The target is a lumazine-binding protein from Erysipelotrichaceae.

Target sequence: MKQFDAKIITELVDTYMQAVYNGDIETLQTIFYGDAAMYGYLNGYGVMATPQVFYDDINSKPTMKENGDDCQYVITHLQVEGNIASVCMQVEGFYGEATVIDMFHLMKIEGVWKITCKTFSQR

Starting nanobody, numbered sequentially along the chain: QVQLVESGGGLVQAGGSLRLSCAASGLTSNIIQVGWFRQAPGKEREFVAAIIRGDRTLYADSVKGRFTISRDNSKNTQYLQMNSLKPEDTAVYYCAALELTDEEVDTAEFYWGQGTQVTVSS

Computed backbone of the complex, before any changes:
């Protein structure tokens, strides 16, 4: 039974940010669709990737929690249409200094919301 | 329904201060985020400051340490105190609020004010 989908999606986004902050790959694996697309720009360089590449990158360096980074986000767009949704957010202080724009597309799959696409810009 | 009205903009010399106000009406308990964005001529609208989940504050790097966001719930008003203003802060400043709809939390709406001009002269 679906209720409060917009609230659930805001909670999912918060879970995403906390998991990234803590380097918690297991949690990220529960919220990403396994074949999700992760496409974007890192300082103007185009990246066409999967969630596994993102997890490997997180694991390649100290976590934001270990660094004591002051990383926060603001939602800039949220739309729910039945079993699909979109969320945009701006992240400040990513690994201490970067600004990230994240654009998510989500689907409710067998009653569970999953991120199926993340398009991003890190500057 | 929800209406946001900004005030407090104007012309100020570099190094000066302004305080923006955003008066809100029609608010519900389902407002989960309030904040400020700005748009300079020829540029995209950019994030400035917000009060986010858990009553935490967030600032864009370009304004951190100079701007302070606050809220007075008894007056349904949020404020942006802008200190040490620079010509680069010149923009139209927009108040924003994110509401999860109160009947069922199945959708969300962003509300935007009309904007207030801030001009910082050198």
């Amino acid at each position: 039974m679906k209720q409060f989908d917009a609230k659930i999606i805001t909670e999912l986004v918060d879970t995403y940010m906390q998991a990234v902050y803590n380097g918690d790959i297991e949690t990220l694996q529960t919220i990403f669709y396994g074949d999700a697309a992760m496409y974007g720009y890192l300082n103007g360089y185009g990246v066409m990737a999967t969630p596994q590449v993102f997890y490997d990158d997180i694991n390649s360096k100290p976590t934001m929690k270990e660094n004591g980074d002051d990383c926060q986000y603001v939602i800039t767009h949220l739309q729910v249409e039945g079993n699909i949704a979109s969320v945009c957010m701006q992240v400040e202080g990513f690994y201490g200094e970067a600004t990230v724009i994240d654009m998510f597309h989500l689907m409710k799959i067998e009653g569970v919301w999953k991120i199926t696409c993340k398009t991003f810009s890190q500057r | 329904q929800v209406q946001l009205v900004e005030s407090g903009g104007g012309l100020v010399q570099a190094g000066g201060s302004l305080r923006l106000s955003c008066a809100a009406s029609g608010l519900t308990s389902n407002i989960i985020q309030v904040g400020w964005f700005r748009q300079a001529p020829g540029k995209e609208r950019e994030f400035v400051a917000a009060i986010i989940r858990g009553d935490r504050t967030l600032y864009a790097d370009s304004v951190k340490g100079r701007f302070t966001i606050s809220r007075d719930n008894s007056k349904n008003t949020q404020y942006l105190q802008m200190n040490s203003l620079k010509p680069e802060d010149t923009a139209v400043y927009y108040c924003a609020a994110l509401e999860l709809t109160d009947e069922e939390v199945d959708t969300a709406e962003f509300y935007w004010g009309q904007g207030t001009q801030v001009t910082v002269s050198s």

All structures and effects on binding described here were computed, not measured.

The first mutant, R56G/L98M, was far less likely to bind than the starting design, by the model. Arg56 in CDR2 had hydrogen-bonded to the target's Gln72, and Leu98 in CDR3 had rested against its Ile75. With glycine and methionine there, no reliable complex emerged. Losing a side chain and loosening a hydrophobic contact could both hurt, but their effects could not be separated.

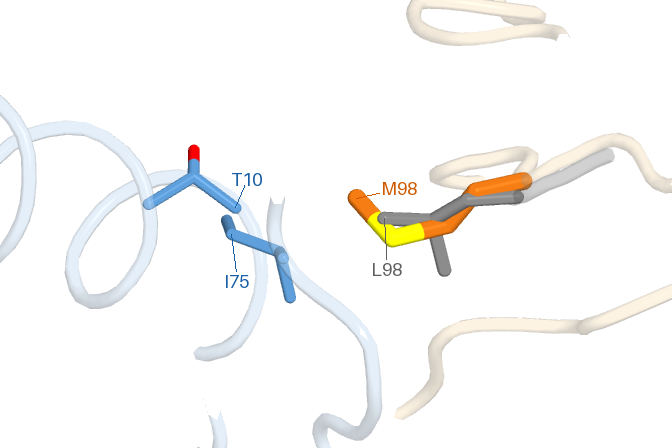
L98M near Thr10 and Ile75 of the target, with the old side chain in gray, the new one in orange and target residues in blue. Throughout, dashed lines are the polar contacts of just the one model drawn; the text follows the consensus of the predictions, so the two can differ.

With V105G in CDR3, predicted binding was stronger. Val105 had made no consistent contact, whereas Gly105 formed backbone-to-backbone hydrogen bonds with the target's Ala6 and Lys7. Removing the branched side chain probably let the loop approach the start of that helix, where backbone amides tend to be available. Although the binder's Asp106 lost its bond to the backbone of target Asp5, this mutant became the running best.

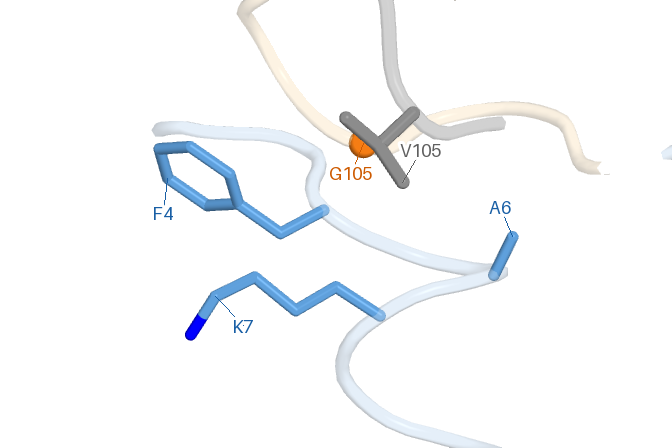
V105G with target residues Phe4, Ala6 and Lys7.

L58Q in CDR2 left computed binding about the same. Leu58 had lain across the target's Gln72, Tyr73, Val74 and Glu92. Glutamine gave up Val74 but hydrogen-bonded to the backbone at Gln72 and Gln90. Meanwhile, the binder's Arg53 and Arg56 lost their hydrogen bonds to target Thr10 and Gln72, respectively. Gains and losses seem to have cancelled, and leucine stayed.

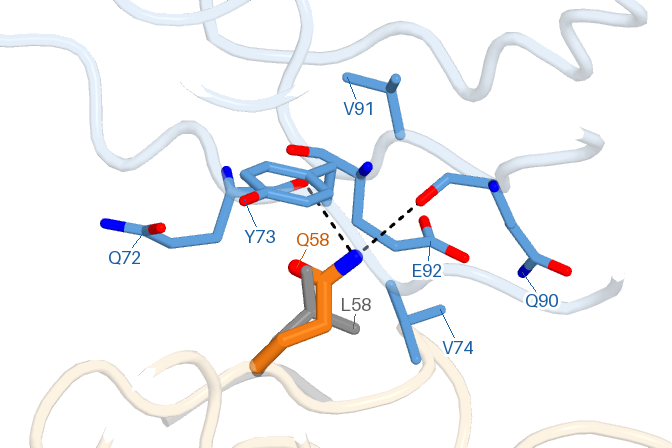
L58Q with the target's Gln72, Tyr73, Val74, Gln90 and Glu92.

D106P in CDR3 sent computed binding sharply down. Asp106 had hydrogen-bonded to the backbone of the target's Phe4, and the proline mutant could not be placed on the target with confidence. Proline has no carboxylate to accept that bond, and its ring may also have distorted the loop beside Gly105. It was discarded.

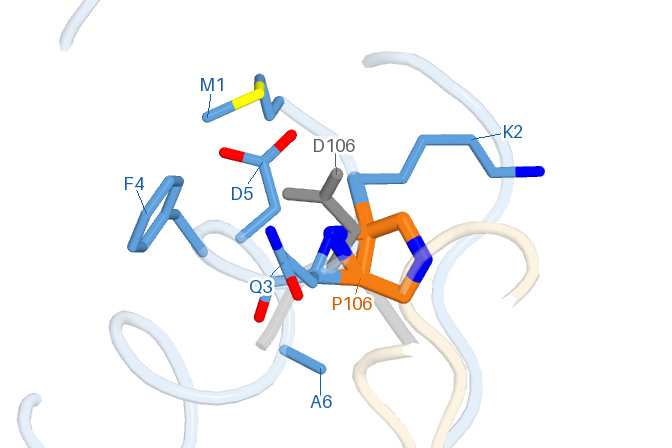
D106P beside the target's N-terminal stretch, Met1 to Ala6.

Next came L98I, for which predicted binding was weaker. Isoleucine touched the target's Ile75 just as leucine had, so the direct contact explained little. Elsewhere, the binder's Asp106 lost its bond to target Phe4, and its Asp61 came close to the like-charged target Glu92. Branching nearer the backbone may have shifted CDR3. Leu98 was retained.

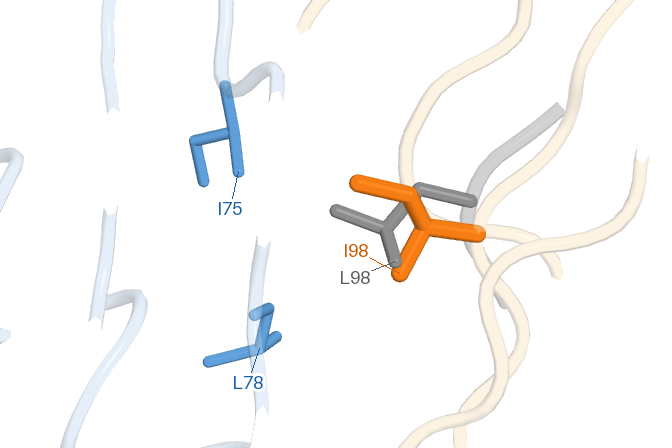
L98I with Ile75 and Leu78 of the target.

The double mutant T57P/L100Y was more likely to bind, by the model. In CDR2, Thr57 had only grazed the target's Gln72, and proline made no lasting contact. In CDR3, Tyr100 kept leucine's packing against target Ala6 and Lys7 and added a hydrogen bond to Thr10. The binder's Arg53 traded its own bond to Thr10 for a salt bridge with target Asp14, while Ile32 and Gln33 in CDR1 lost touch with target Thr10 and Val74, respectively. The ring may have covered the helix better, or proline may have steadied CDR2. Neither could be credited alone, and both entered the running best.

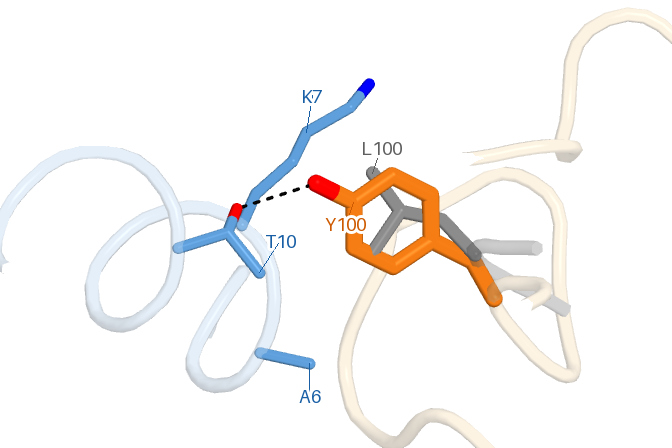
L100Y with the target's Ala6, Lys7 and Thr10.

For F110Q in CDR3, predicted binding was much weaker. Phe110 had packed along the target's Ile75, Thr76 and His77, but glutamine merely brushed Ile75 and Thr76. The binder's Asp61 again approached target Glu92. A flexible polar side chain was apparently a poor replacement for a broad nonpolar ring on this strand, so phenylalanine stayed.

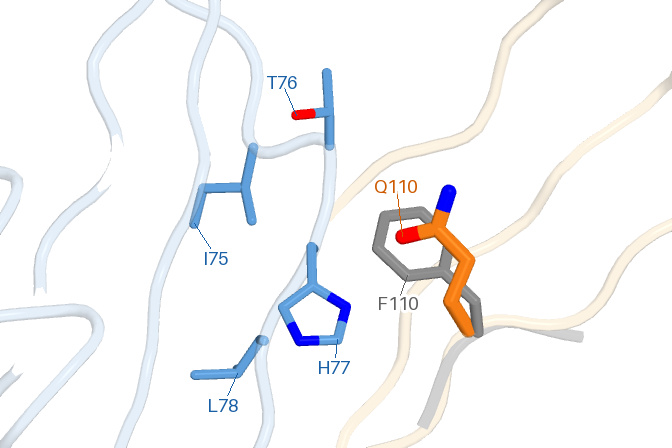
F110Q with target residues Ile75, Thr76, His77 and Leu78.

L58F made the design much less likely to bind, by the model. Phenylalanine reached the same target residues as leucine: Gln72, Tyr73, Val74 and Glu92. Around it, however, the binder's Ile52 slid from target Gln72 to Tyr73, Arg53 lost its salt bridge to target Asp14, and Asp61 neared target Glu92. Gln33 of the binder did regain target Val74, but the ring may have been too bulky for CDR2 to sit as before. It was not kept.

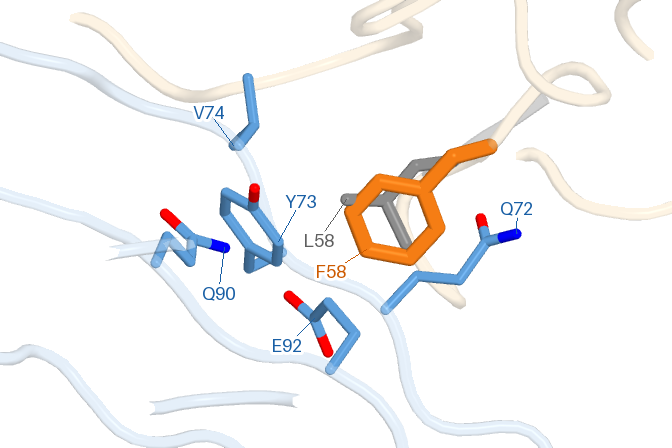
L58F with Gln72, Tyr73, Val74, Gln90 and Glu92 of the target.

Computed binding went down with Y100V. Valine still touched the target's Ala6, Lys7 and Thr10, though without tyrosine's hydrogen bond. The rest of CDR3 rearranged: Gly105 lost its backbone bonds to target Ala6 and Lys7, and Asp102 and Asp106 replaced Glu104 against target Phe4, with Asp106 also bonding to the Asp5 backbone. This suggested that the larger side chain helped hold the loop in position. Tyr100 remained.

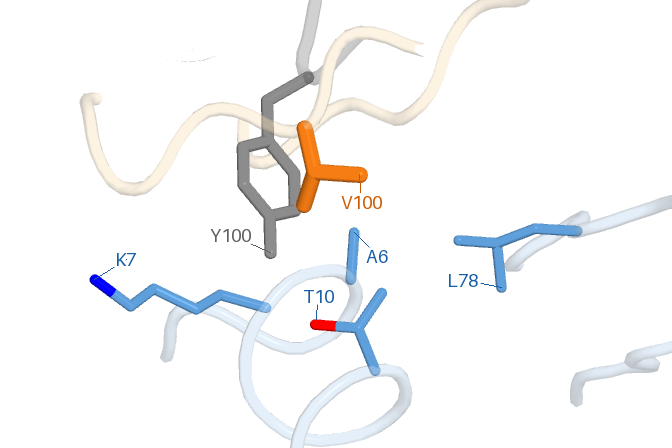
Y100V with target residues Ala6, Lys7, Thr10 and Leu78.

With D106E/F110A, predicted binding was far weaker. In the running best, Asp106 hydrogen-bonded to the target backbone at Gln3, Phe4 and Ala6, and Phe110 covered target Ile75 through His77. The mutant gave no dependable binding geometry and was dropped. Given the F110Q result, removing the ring could have been enough, so the effect of the longer glutamate remained unknown.

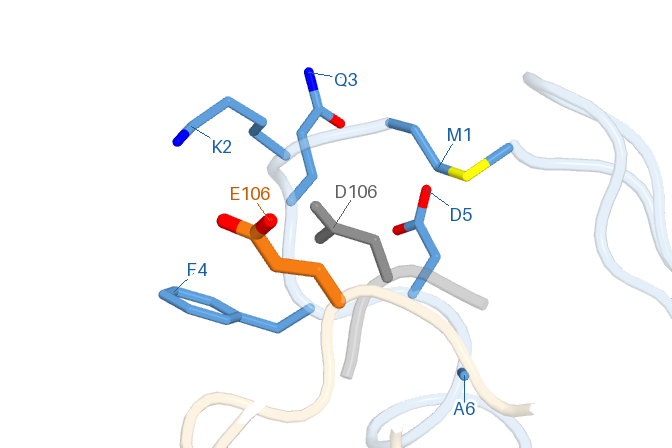
D106E with the target's Met1 through Ala6.

L58Y lowered computed binding by a large margin. Of leucine's partners on the target, tyrosine kept only Gln72. The binder's Arg53 exchanged its salt bridge with target Asp14 for hydrogen bonds to Thr10, and Phe110 came away from target His77. As with phenylalanine, a ring here seemed to disturb the interface well beyond its own position. The running best was unchanged.

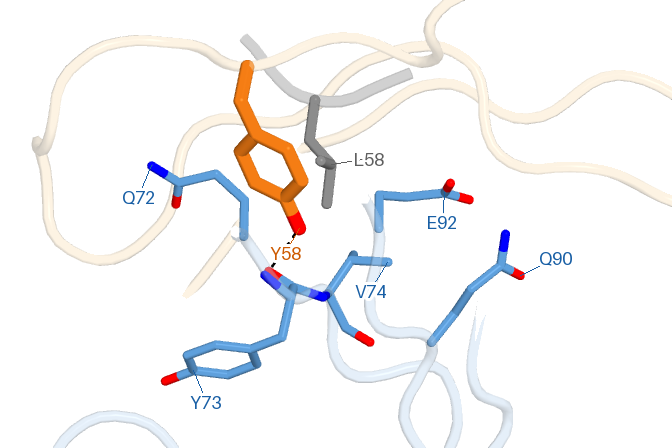
L58Y with the target's Gln72, Tyr73, Val74, Gln90 and Glu92.

The CDR3 mutant A108P was far less likely to bind, by the model. Ala108 had only lightly touched the target's Ala6 and Leu78, yet with proline no convincing complex was found. So small a contact hardly accounts for that. More plausibly, proline restricted the backbone between Asp106 and Phe110, both of which engaged the target. Alanine stayed.

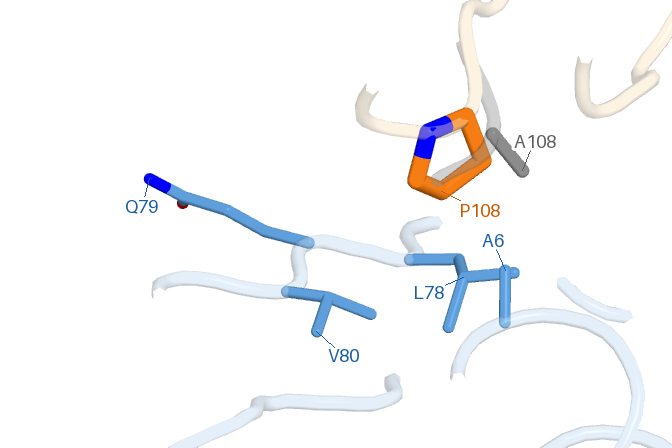
A108P with target residues Ala6, Leu78, Gln79 and Val80.

Predicted binding was weaker with L58R. Arginine formed no salt bridge with the target's Glu92 and touched only Gln72. The binder's Tyr59 gained a backbone hydrogen bond to that glutamine, but Phe47 lost target Gln90, Arg53 lost its salt bridge to target Asp14, and Asp61 drew near target Glu92. The long, charged side chain probably fitted this patch poorly, and it was set aside.

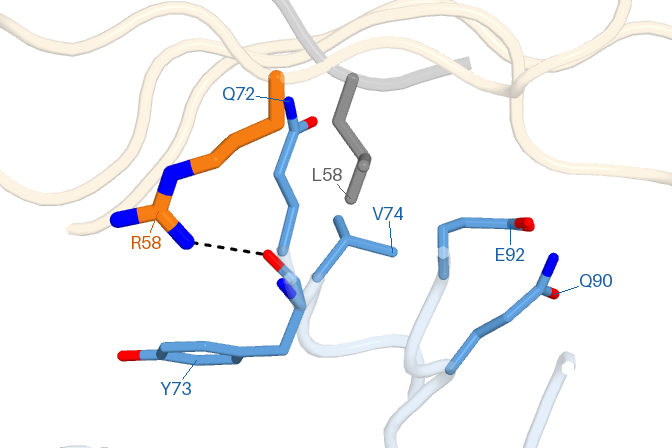
L58R with Gln72, Tyr73, Val74, Gln90 and Glu92 on the target.

With L58V, computed binding went up. Valine kept the target's Gln72, Tyr73 and Glu92, while the binder's Ala50 took over the contact with Val74. Arg56 joined Arg53 in forming a salt bridge to target Asp14. The binder's Ile52 moved from target Gln72 to Tyr73, but it had also done so with phenylalanine, tyrosine and arginine at position 58, so that shift did not explain the gain. A smaller side chain probably let CDR2 settle closer. This mutant became the running best.

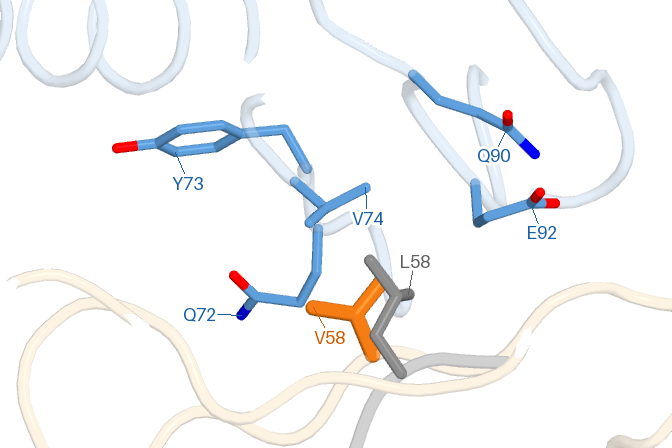
L58V with target residues Gln72, Tyr73, Val74, Gln90 and Glu92.

Y100F left predicted binding essentially unchanged. Phenylalanine lay against the target's Ala6, Lys7 and Thr10 without the hydrogen bond to Thr10. Taken with the valine result, this pointed to the ring, more than the hydroxyl, as the useful part of tyrosine. The running best kept Tyr100.

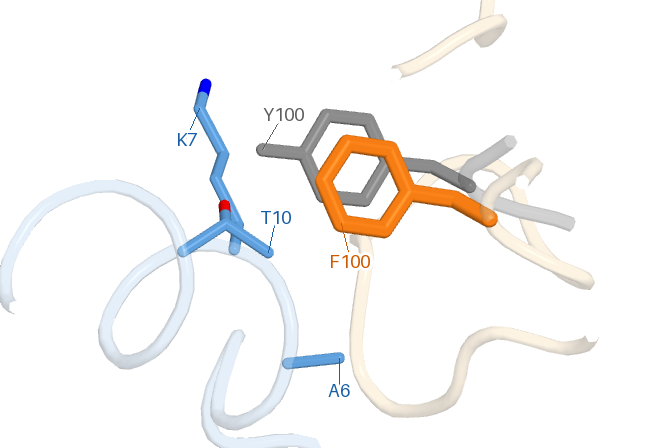
Y100F with Ala6, Lys7 and Thr10 of the target.

L98I/D106F was less likely to bind, by the model. Leu98 by now touched both Ile75 and Leu78 of the target, and isoleucine reached only Ile75. Phe106 packed against target Lys2 and Gln3 and made a backbone bond with Ala6, but lacked aspartate's salt bridge to Lys2 and its bonds to the Gln3 and Phe4 backbone. The binder's Arg56 also lost target Asp14, despite new contacts from Gln33, Ile52 and Arg53. Since L98I alone had lowered computed binding earlier, the phenylalanine's share was unclear. Neither substitution was kept.

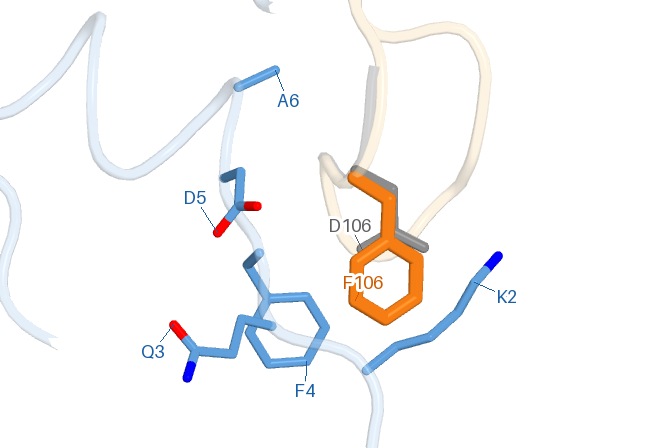
D106F with the target's Lys2, Gln3, Phe4, Asp5 and Ala6.

With E104D in CDR3, computed binding held roughly level. Glu104 had rested against the target's Phe4, and aspartate kept that contact while also touching Lys2. The position apparently tolerated either length of acidic side chain, and glutamate stayed.

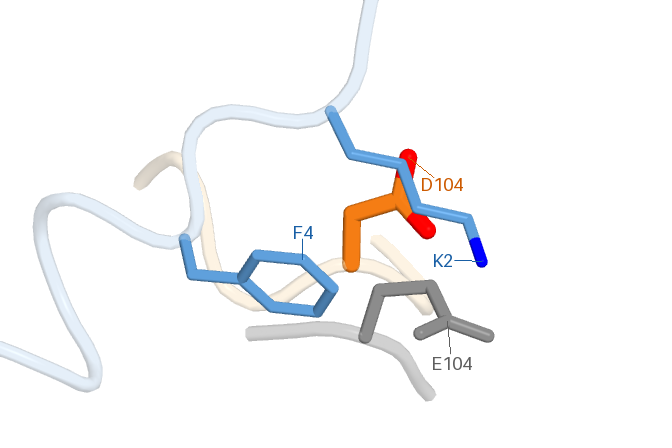
E104D with target residues Lys2 and Phe4.

The best design overall carried T57P/L58V/L100Y/V105G. Its predicted binding was much stronger than that of the starting nanobody, and its interface was modelled with confidence.

Final sequence: QVQLVESGGGLVQAGGSLRLSCAASGLTSNIIQVGWFRQAPGKEREFVAAIIRGDRPVYADSVKGRFTISRDNSKNTQYLQMNSLKPEDTAVYYCAALEYTDEEGDTAEFYWGQGTQVTVSS

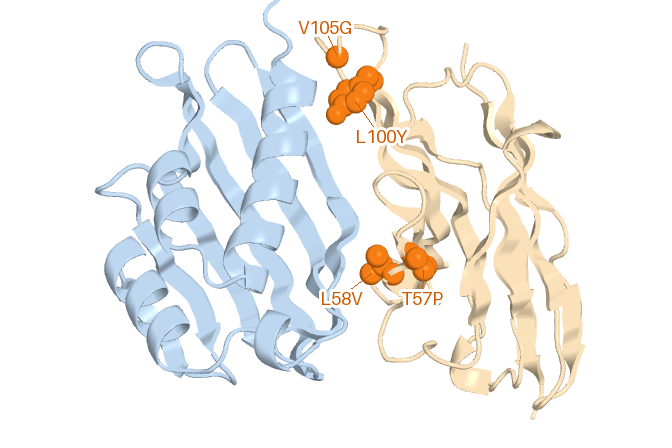
The whole final complex, with the target in pale blue, the binder in pale orange and side chains that differ from the start as orange spheres.

On the target's strand from Gln72 to Leu78, the predictions favored well-fitted nonpolar side chains. These were the binder's Phe110 along Ile75 to His77, Leu98 against Ile75 and Leu78, and a compact valine at 58 over Gln72, Tyr73 and neighboring Glu92. The binder's Gln33, Phe37, Phe47, Ala50 and Ile52 also lined this surface, though they were never varied.

At the target's N-terminus and first helix, the predictions favored an aromatic ring at binder position 100 and glycine at 105, whose backbone paired with target Ala6 and Lys7. Asp106 engaged target Lys2 and the backbone of Gln3 and Phe4, while either acid served at 104. Complementary charges completed the modelled interface, with the binder's Arg53 and Arg56 meeting target Asp14, Asp102 meeting Lys2, and Lys64 meeting Asp70.

The predictions argued against aromatic residues or arginine at binder position 58, isoleucine at 98, valine at 100, proline at 106 or 108, and loss of the ring at 110. Several mutants with weaker predicted binding also brought the binder's Asp61 close to the target's Glu92, a like-charge pairing that is probably best avoided.